Student: The target is a GH25 family lysozyme from Lachnospiraceae: MALNGIDISNHQKGLNLKDITCDFVICKATEGTTFVDKYCDGFMQQAVKLGKKVGVYHFASGKSSGKAEADFFLSHVQGYIGKAILVLDWEAGAVAKGPAYAKEFLDRVKEKTGIKPMLYSYNNCINAYDWSGVKNADYGLWNAGYYNGYTEMGYTPKAPLKGGLGAWGSCAMYQYTSSGKLTGWPGHLDLDVFYGDAAAWDKYAGGSAGAGTSIAKPAPAPIPAVNPTNQSMKNAQIHINNFTDAGIPEDGKNGPKTRKGLIMALQTACNMDYSSGLTVDGKIGEKTNAARDLHYVKRGEKQYLVTFVEIGLTALGYYSGAVEAPGIFGGGLETAVDKFQNDTGLNNDKVAGRNVMDMILRKMGCI

The starting design is a 73-residue minibinder: MFTDEEVLEALRKNAIAAELLFAAVQEEPGGREFLDAFLRKQLDDDDDQDYRYKEPHQLVDIYYNRMAERRAR

Backbone model:
């Protein structure tokens, strides 16, 4: 279960939430120790009246202590405590202060309200800094990281994560674009997915998960770690070198060259099956994504896109059968796709379409 | 000789430096308008996004994805 929503600030002056389809909205409340977003309360009142889930965020300046900024935030959001998810937005100037600054803020909010706030930050910082202190204190993650640089038409709740989640095994919320287009607003919007239902949202907003009494936990759907065997990865690397000119090490390690080689296999397959005209450079761009997203393979087909799916599922340890060029979608591959869809929470139709191919790339760390 | 892993780590660190640079420019008077015009020019922007009020990390993600797409053609 997932909820779709937006995050907004004074930059969305004039937005009417009655015109926007969303399950939740997260509004900027404050920044530093001096800025109050004067549109926050108006947006919050609209959202509550419409029965939407709500959150409020503080944009950390880093110019005062984490406790001082937390106290300022709390002084301006008192009426929302227990109703709204409380968020620290840690980016920009706050980066210089490191994760300890974020923890100071988050701890202060928890101390004053009894409610664990959520950290918002972006993928590069999540992976570059040691967030173990924040994660071990059980603060949730709202991760930002964009899988493409173009306008996003409507919500994409299955948007692939950009990369790893640092110290976290999963995130509660994902901002997958700042370039979203929704009916009802002429500009671009930040679009988010919350990996839970309304009850899970209310747990984050109301504080404690009860001692084993809640059916719905406020947890993102974890992306299962897939650790292919050394031999299954080595076999996939051999097939990449047979199918492409990648010339990657056949060492059983999922390194950057192996990831590049797998993308080259996709590009090669699209070119051979569909004359897609892709540069076979192992770089995921909009043209590669568009070519992939147009096509699918299923039981009984013989084509080069099947070769790509066989290689990917071999690397991930799901497929141990023959890999041909062009590939043959037989019963062994169908069983592998079925298991992969089940294990990763995809629609189990046994068809290797864009969602299966996206998940293969994501599980390999290509996207 | 650098490994692929070392090169990718250095690029990730450079993206953080780019974010800090964009933040510093945005703090200057007229900086947001400057970055908007700069990015429209650098991206040859057929997508007509408004970059003035995007945060630095959003700009870097957009820029890096668009530049990766250009190299792929």
């Amino acid at each position: 279960m997932a909820l779709n929503g937006i995050d907004i600030s004074n930059h969305q002056k004039g937005l009417n939430l009655k015109d926007i389809t969303c399950d939740f909205v997260i509004c900027k409340a404050t920044e530093g120790t001096t800025f109050v977003d004067k549109y926050c309360d108006g947006f919050m009142q609209q959202a509550v009246k419409l029965g939407k889930k709500v959150g409020v965020y503080h944009f950390a300046s880093g110019k005062s202590s984490g406790k001082a900024e937390a106290d300022f935030f709390l002084s301006h959001v008192q009426g929302y405590i227990g109703k709204a998810i409380l968020v620290l937005d840690w980016e920009a100037g706050a980066v210089a202060k490191g994760p300890a600054y974020a923890k100071e803020f988050l701890d202060r909010v928890k101390e004053k309200t009894g409610i664990k706030p959520m950290l918002y930050s972006y993928n590069n910082c999540i992976n570059a800094y040691d967030w173990s202190g924040v994660k071990n204190a059980d603060y949730g993650l709202w991760n930002a990281g964009y899988y493409n640089g173009y306008t996003e038409m409507g919500y994409t709740p299955k948007a692939p994560l950009k990369g790893g989640l640092g110290a976290w095994g999963s995130c509660a919320m994902y901002q997958y674009t700042s370039s979203g287009k929704l009916t009802g607003w002429p500009g671009h919007l930040d679009l988010d997915v919350f990996y839970g239902d309304a009850a899970a949202w209310d747990k984050y907003a109301g504080g404690s998960a009860g001692a084993g009494t809640s059916i719905a936990k406020p947890a993102p759907a974890p992306i299962p770690a897939v650790n292919p065997t050394n031999q299954s990865m080595k076999n996939a690397q051999i097939h990449i070198n047979n199918f492409t000119d990648a010339g990657i090490p056949e060492d059983g390690k999922n390194g950057p060259k192996t990831r590049k080689g797998l993308i080259m296999a996709l590009q090669t397959a699209c070119n051979m099956d569909y004359s897609s005209g892709l540069t076979v450079d192992g770089k995921i761009g909009e043209k590669t994504n568009a070519a992939r997203d147009l096509h699918y393979v299923k039981r009984g087909e013989k084509q080069y896109l099947v070769t790509f799916v066989e290689i990917g599922l071999t690397a991930l340890g799901y497929y141990s059968g023959a890999v041909e060029a062009p590939g043959i979608f037989g019963g062994g591959l169908e069983t592998a796709v079925d298991k992969f869809q089940n294990d990763t929470g995809l629609n189990n139709d046994k068809v290797a379409g864009r969602n299966v191919m996206d998940m293969i790339l994501r599980k390999m760390g290509c996207i | 000789m650098f490994t692929d892993e070392e090169v990718l780590e250095a690029l990730r660190k450079n993206a953080i430096a780019a974010e800090l640079l964009f933040a510093a420019v945005q703090e200057e008077p007229g900086g947001r308008e400057f970055l908007d015009a700069f990015l429209r020019k650098q991206l040859d922007d057929d997508d007509d996004q408004d970059y003035r009020y995007k945060e630095p990390h959003q700009l870097v993600d957009i820029y890096y994805n668009r530049m990766a797409e250009r190299r792929a053609r």

How does it sit on the target?

Tutor: All structures and binding effects here are computed; none are measured. The binder's helix 4 lies along the target loop from Tyr146 to Tyr150, while binder His57 and Gln58 reach residues on the target's strands. The loop before that helix meets target His11, Glu91, Ser178, Ser179 and His188. From helix 2, binder Ile16 and Glu19 contact target Asn124. Each variant is made from and compared with the baseline, the best design so far.

Student: Binder Lys54, in that loop, hydrogen-bonds to target Ser178 and Ser179, including the Ser178 backbone. Should p.Lys54Ile be considered a gain-of-binding variant?

Tutor: No, it is predicted to lose a great deal of binding. The variant cannot be placed reliably on the target. Isoleucine's side chain offers no hydrogen bonds, which probably makes it a poor partner for the serines.

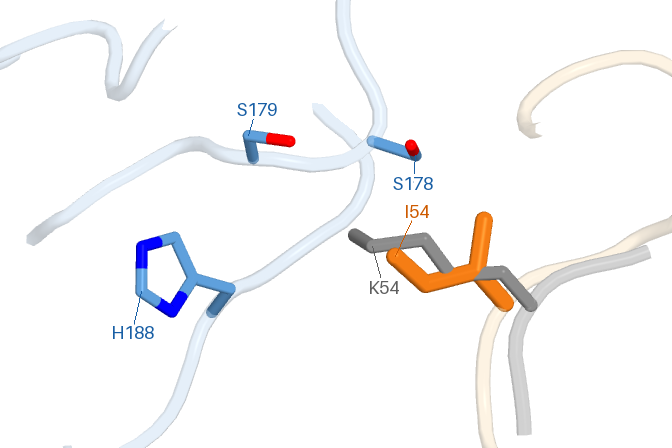
Binder p.Lys54Ile is overlaid on the baseline pose near target Ser178, Ser179 and His188, with the old side chain gray, the new one orange and target residues blue. Dashes in these pictures mark polar contacts in a single prediction; the text follows the consensus of the predictions, so the two can differ.

Student: Binder Ile62, in helix 4, rests against target Gly149. In which direction does p.Ile62Pro shift affinity?

Tutor: Downward; predicted affinity drops sharply. No dependable binding arrangement emerges. Proline lacks the backbone amide hydrogen that a helix needs, so it may distort this contact-rich segment.

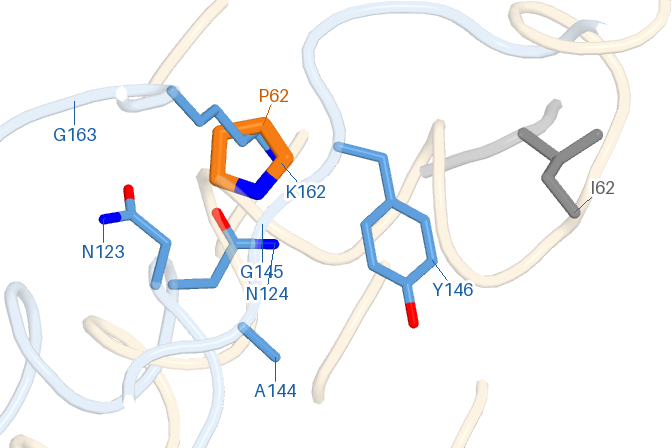
Binder p.Ile62Pro is overlaid on the baseline pose, with target Asn124, Tyr146 and Lys162 among the residues drawn.

Student: Back at binder Lys54 and its bonds to the target serines, is p.Lys54Ala a stronger or weaker binder than the baseline?

Tutor: Weaker in the prediction, though by less than with isoleucine. Its placement is also uncertain. Both mutations remove the amino group, suggesting that its polar contacts matter; isoleucine's branched bulk may add a further cost.

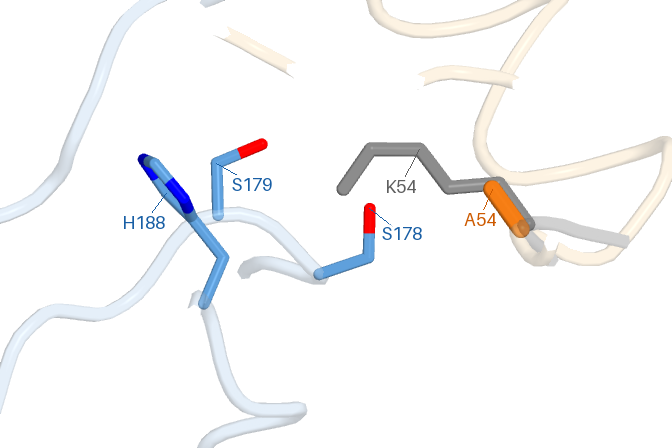
Binder p.Lys54Ala is overlaid on the baseline pose beside target Ser178, Ser179 and His188.

Student: Binder Glu5, in helix 1, has no lasting target contact. Binder Glu19 hydrogen-bonds to target Tyr122 and Asn124, and binder Gln58 to target Tyr146, Gln175 and Asp190. What's the effect of p.Glu5Tyr + p.Glu19Trp + p.Gln58Asp?

Tutor: Negative, and the predicted loss is large. The modelled complex is too uncertain to read. Two sets of hydrogen bonds are at risk, and the new aspartate could repel target Asp190, but no single mutation can be blamed.

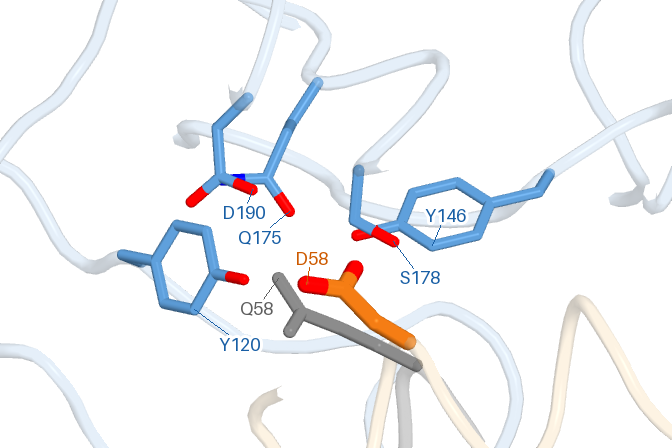
Binder p.Gln58Asp is overlaid on the baseline pose near target Tyr146, Gln175 and Asp190.

Student: Besides those hydrogen bonds, binder Gln58 leans on target Tyr146 and Ser178. I need a binder at least as good as the baseline. Does p.Gln58Phe clear that bar?

Tutor: No, it is predicted to fall far short, with no convincing bound position. Glutamine's amide both donates and accepts hydrogen bonds. A bulky phenyl ring cannot replace that, and probably fits this polar site badly.

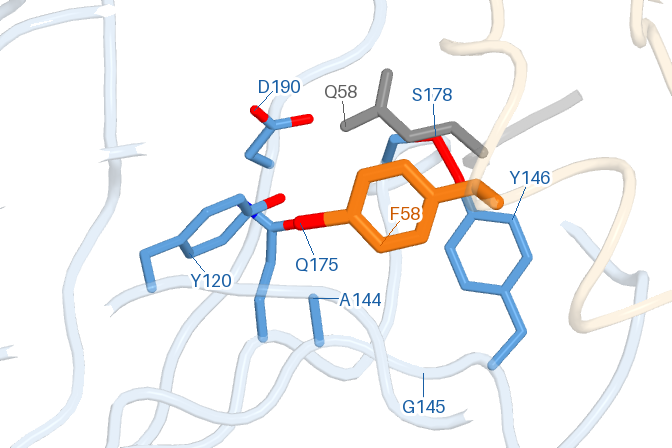
Binder p.Gln58Phe is shown with target Tyr146, Gln175, Ser178 and Asp190.

Student: In the binder loop, Asp48 grazes target His188, and Glu55 lies against target Phe59 and Glu91. In helix 4, binder Asp61 contacts target Tyr146 and forms a salt bridge with target Lys162. If I introduce p.Asp48Pro + p.Glu55Arg + p.Asp61Glu, does binding go down?

Tutor: No, predicted binding goes up substantially, and this becomes the baseline. Binder Arg55 forms salt bridges with target Asp7, Asp89 and Glu91, hydrogen-bonds to target Tyr57 and rests on target Tyr120. Binder Pro48 remains peripheral, and Glu61 keeps the bridge to target Lys162. Replacing a negative charge with a positive one beside an acidic cluster is a plausible explanation, although the three mutations are not separated here.

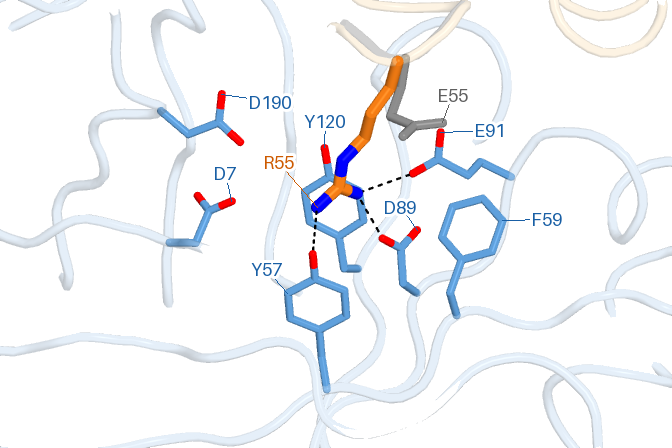
Binder p.Glu55Arg is shown with target Asp7, Tyr57, Asp89, Glu91 and Tyr120.

Student: Binder Glu61 now lies on target Tyr146 and pairs with target Lys162. Is p.Glu61Val a gain-of-binding variant?

Tutor: No, a large loss is computed, and the binder's position becomes unclear. Valine cannot form the salt bridge and is less suited to helices; either could contribute.

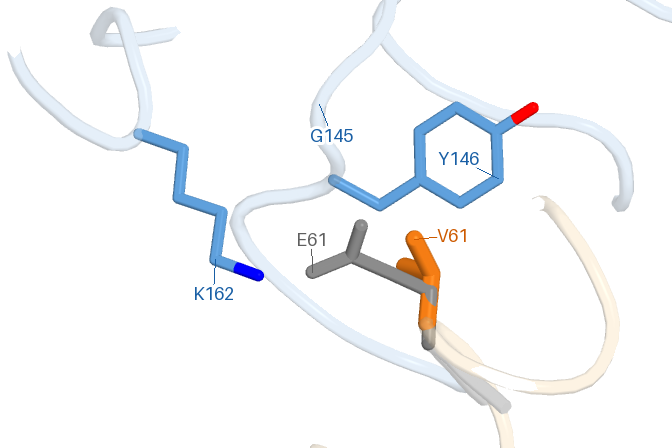
Binder p.Glu61Val is overlaid on the baseline pose near target Gly145, Tyr146 and Lys162.

Student: Binder Asp44 is a loop residue with no persistent target contact. Which way does p.Asp44Gly move affinity?

Tutor: Upward; affinity is expected to rise, and the mutation joins the baseline. Gly44 makes no lasting contact either. Binder Glu61 gains a contact with target Gly145, while binder Leu20 loses one with target Ala92. Those shifts don't explain the gain, though glycine might let the loop settle more easily.

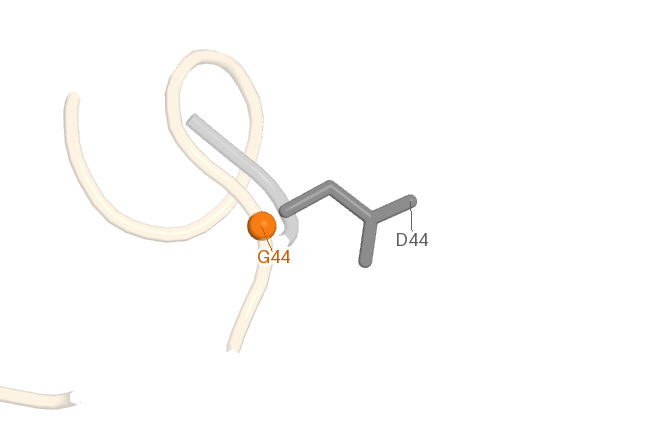
Binder p.Asp44Gly is shown with no target residue close enough to draw.

Student: Binder Ala15, in helix 2, just brushes target Asn124. Is p.Ala15Ser stronger or weaker than the baseline?

Tutor: Neither; it is predicted to be about on par, and is not kept. The serine hydrogen-bonds to target Asn124, but that may merely replace bonds both groups otherwise make with water.

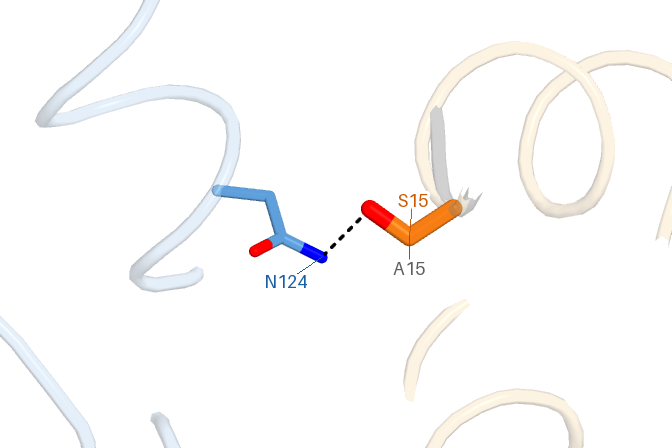
Binder p.Ala15Ser is shown beside target Asn124, with the baseline binder overlaid on the new pose.

Student: Binder His57, in helix 4, hydrogen-bonds to target Tyr120 and sits against target Tyr122. How does p.His57Ile affect binding?

Tutor: Negatively, by a wide predicted margin. There is no trustworthy complex to inspect. Histidine's flat, polar ring probably suits these tyrosines in a way that a branched hydrocarbon cannot.

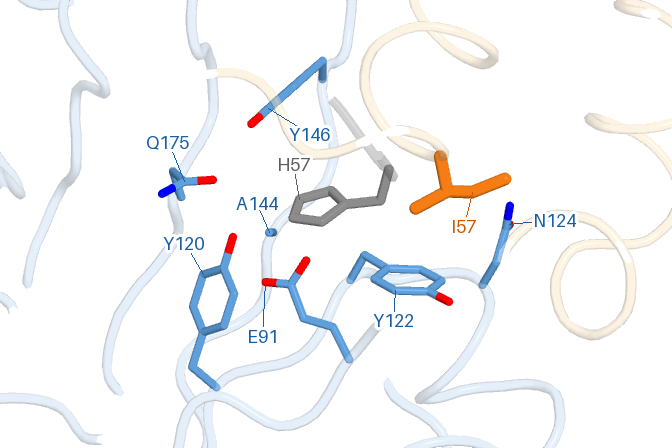
Binder p.His57Ile is shown with target Glu91, Tyr120 and Tyr122.

Student: Binder Gln49, in the loop, hydrogen-bonds to target Ser179 and touches target His188. Is p.Gln49Met at least as good as the baseline?

Tutor: Yes, it roughly matches it in predicted binding, so the baseline stays. Methionine lies against target Tyr150, Ser179 and His188, and binder Lys54 gains hydrogen bonds to the target serines. Together these may offset the lost glutamine bond.

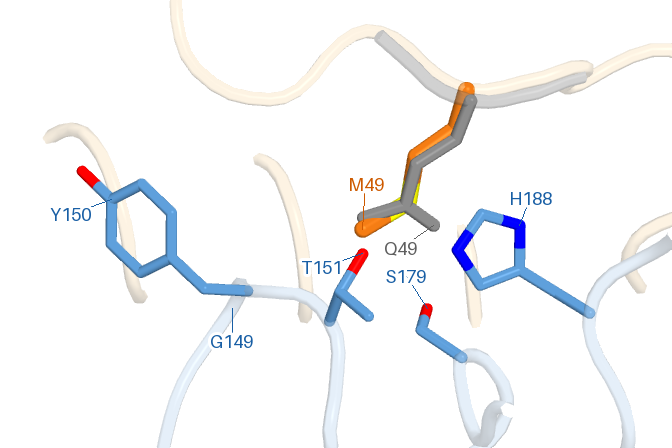
Binder p.Gln49Met is shown near target Tyr150, Ser179 and His188, with the baseline binder overlaid on the new pose.

Student: Binder Tyr53, also in the loop, rests on target His11. If I introduce p.Tyr53Gly, does binding drop?

Tutor: No, it is predicted to rise, and the mutation is carried forward. Glycine hardly reaches target His11, but binder Arg55 gains a hydrogen bond to target Tyr120, and binder Asn65 settles against target Gly149. A smaller, more flexible residue may help its neighbours seat themselves.

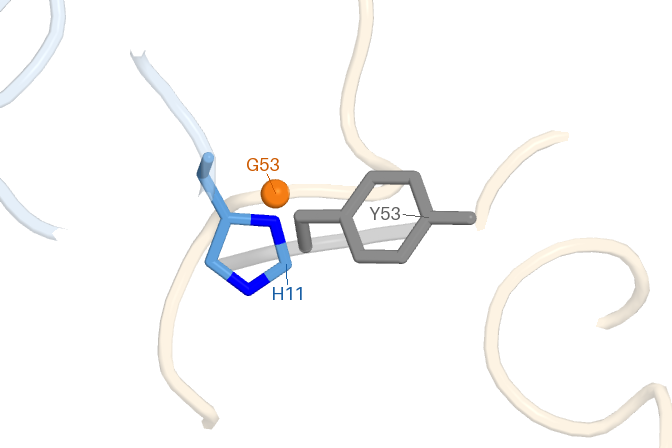
Binder p.Tyr53Gly is shown beside target His11.

Student: Binder Leu21, in helix 2, has no regular contact with the target. Does p.Leu21Phe count as a gain of binding?

Tutor: No, the computed effect is neutral, and leucine stays. Neighbouring binder Leu20 regains contact with target Ala92, but the phenylalanine itself finds no steady partner, which may be why little changes.

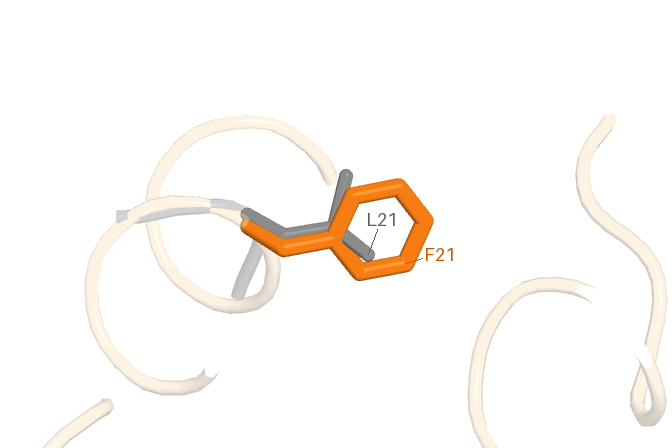
Binder p.Leu21Phe is shown with no target residue within drawing range.

Student: Binder Gln49 contacts target Ser179 and His188, binder Lys54 bonds to the target Ser178 backbone, and binder Arg55 engages the acidic cluster. Where does p.Gln49Phe + p.Lys54Phe + p.Arg55Ser send affinity?

Tutor: Steeply downward in the prediction, leaving no well-defined complex. Removing both positive charges probably strips the loop of its polar anchors, though each mutation's share is unknown.

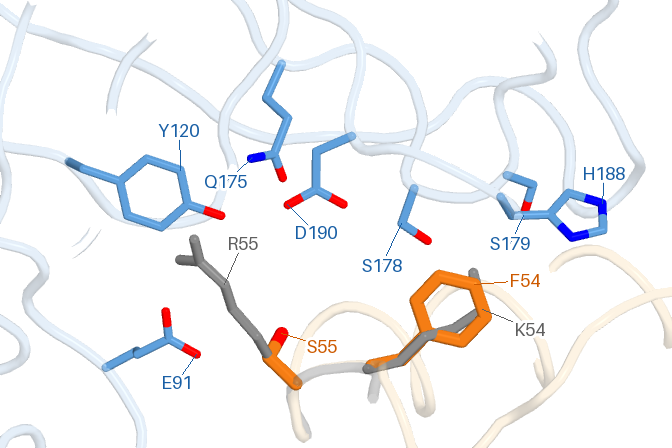
Binder p.Lys54Phe and p.Arg55Ser are overlaid on the baseline pose near target Glu91, Tyr120, Ser178 and Ser179.

Student: Binder Glu61 touches target Gly145, bonds to the target Tyr146 backbone and bridges to target Lys162. Is p.Glu61Phe stronger or weaker?

Tutor: Weaker, as modelled. The ring spreads over target Tyr122, Asn123, Ala144, Gly145 and Tyr146, but the salt bridge and backbone bond are gone. Taken with the valine variant, this suggests that nonpolar contact does not fully replace an acid here.

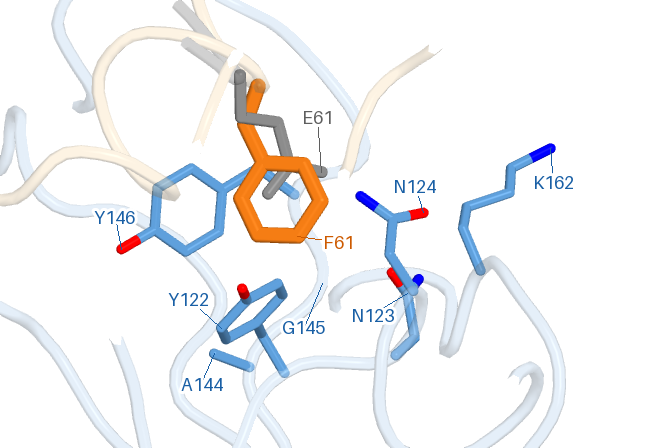
Binder p.Glu61Phe is shown with target Tyr122, Gly145, Tyr146 and Lys162.

Student: Binder Arg55 pairs with target Asp7, Asp89 and Glu91 and hydrogen-bonds to target Tyr57 and Tyr120. What's the effect of p.Arg55Asn alone?

Tutor: Negative, with a large predicted loss. Asparagine only skims target Glu91, and binder Glu61 also loses its bond to the target Tyr146 backbone. This variant isolates position 55, supporting the idea that the acidic cluster calls for a long, positive side chain.

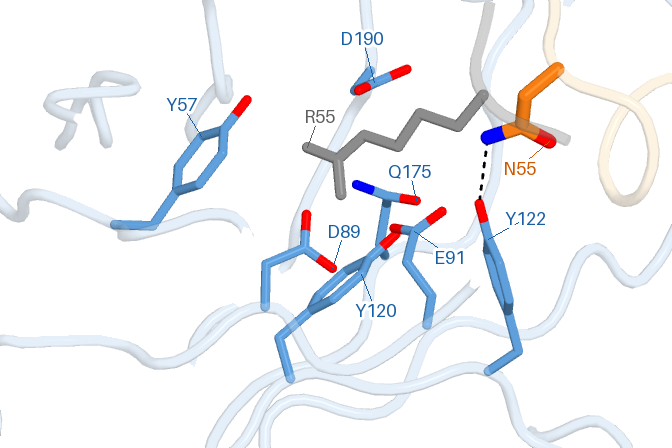
Binder p.Arg55Asn is shown with target Tyr57, Asp89, Glu91 and Tyr120.

Student: Binder Ile62 now makes only glancing contact with target Gly149, Ser178 and Ser179. Does p.Ile62Asn clear the bar set by the baseline?

Tutor: No, its predicted binding falls short. Asparagine hydrogen-bonds to both serines, but binder Asn65 loses its bond to target Lys162, and binder Arg66 its bond to the target Gly149 backbone. Like proline, though more mildly, asparagine is unfavourable in helices, so it may unsettle helix 4.

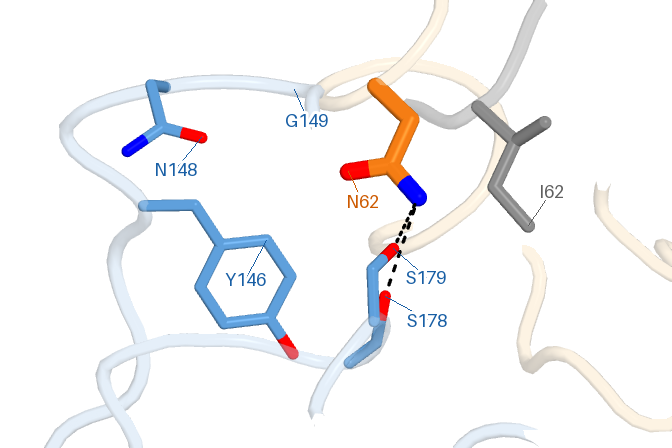
Binder p.Ile62Asn is shown with target Gly149, Ser178 and Ser179.

Student: Which design comes out best overall?

Tutor: The one carrying p.Asp44Gly + p.Asp48Pro + p.Tyr53Gly + p.Glu55Arg + p.Asp61Glu. It is predicted to bind far better than the starting design, with a confidently modelled interface.

Its sequence is: MFTDEEVLEALRKNAIAAELLFAAVQEEPGGREFLDAFLRKQLGDDDPQDYRGKRPHQLVEIYYNRMAERRAR

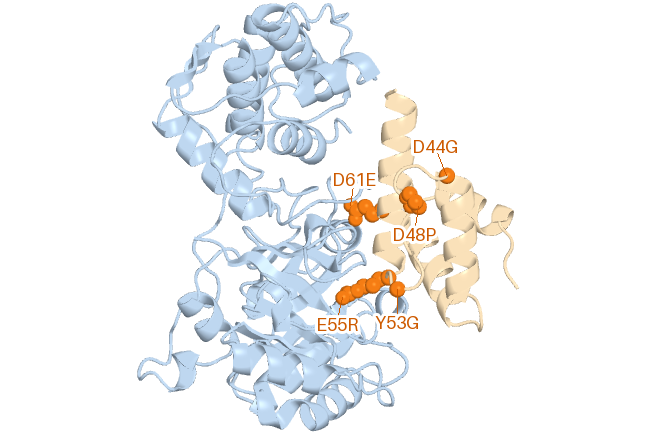
The whole final complex is shown with the target pale blue, the binder pale orange and side chains that differ from the start as orange spheres.

Student: So what does this target want from a binder?

Tutor: The predictions favor a charged, polar interface carried by helix 4 and the loop before it. They favor arginine at binder position 55, reaching target Asp7, Asp89 and Glu91, and an acid at 61 facing target Lys162. They also favor lysine at 54 for the target Ser178 backbone, histidine at 57 for target Tyr120 and Tyr122, and glutamine at 58 for target Tyr146, Gln175 and Asp190.

Around those anchors, glycine is favored at binder loop positions 44 and 53, while 15, 21 and 49 tolerate serine, phenylalanine and methionine respectively. The predictions argue against hydrophobic replacements for the polar anchors, a short neutral residue at 55, and proline or asparagine at 62. An added contact need not improve predicted binding, especially when existing salt bridges or hydrogen bonds are lost along the way.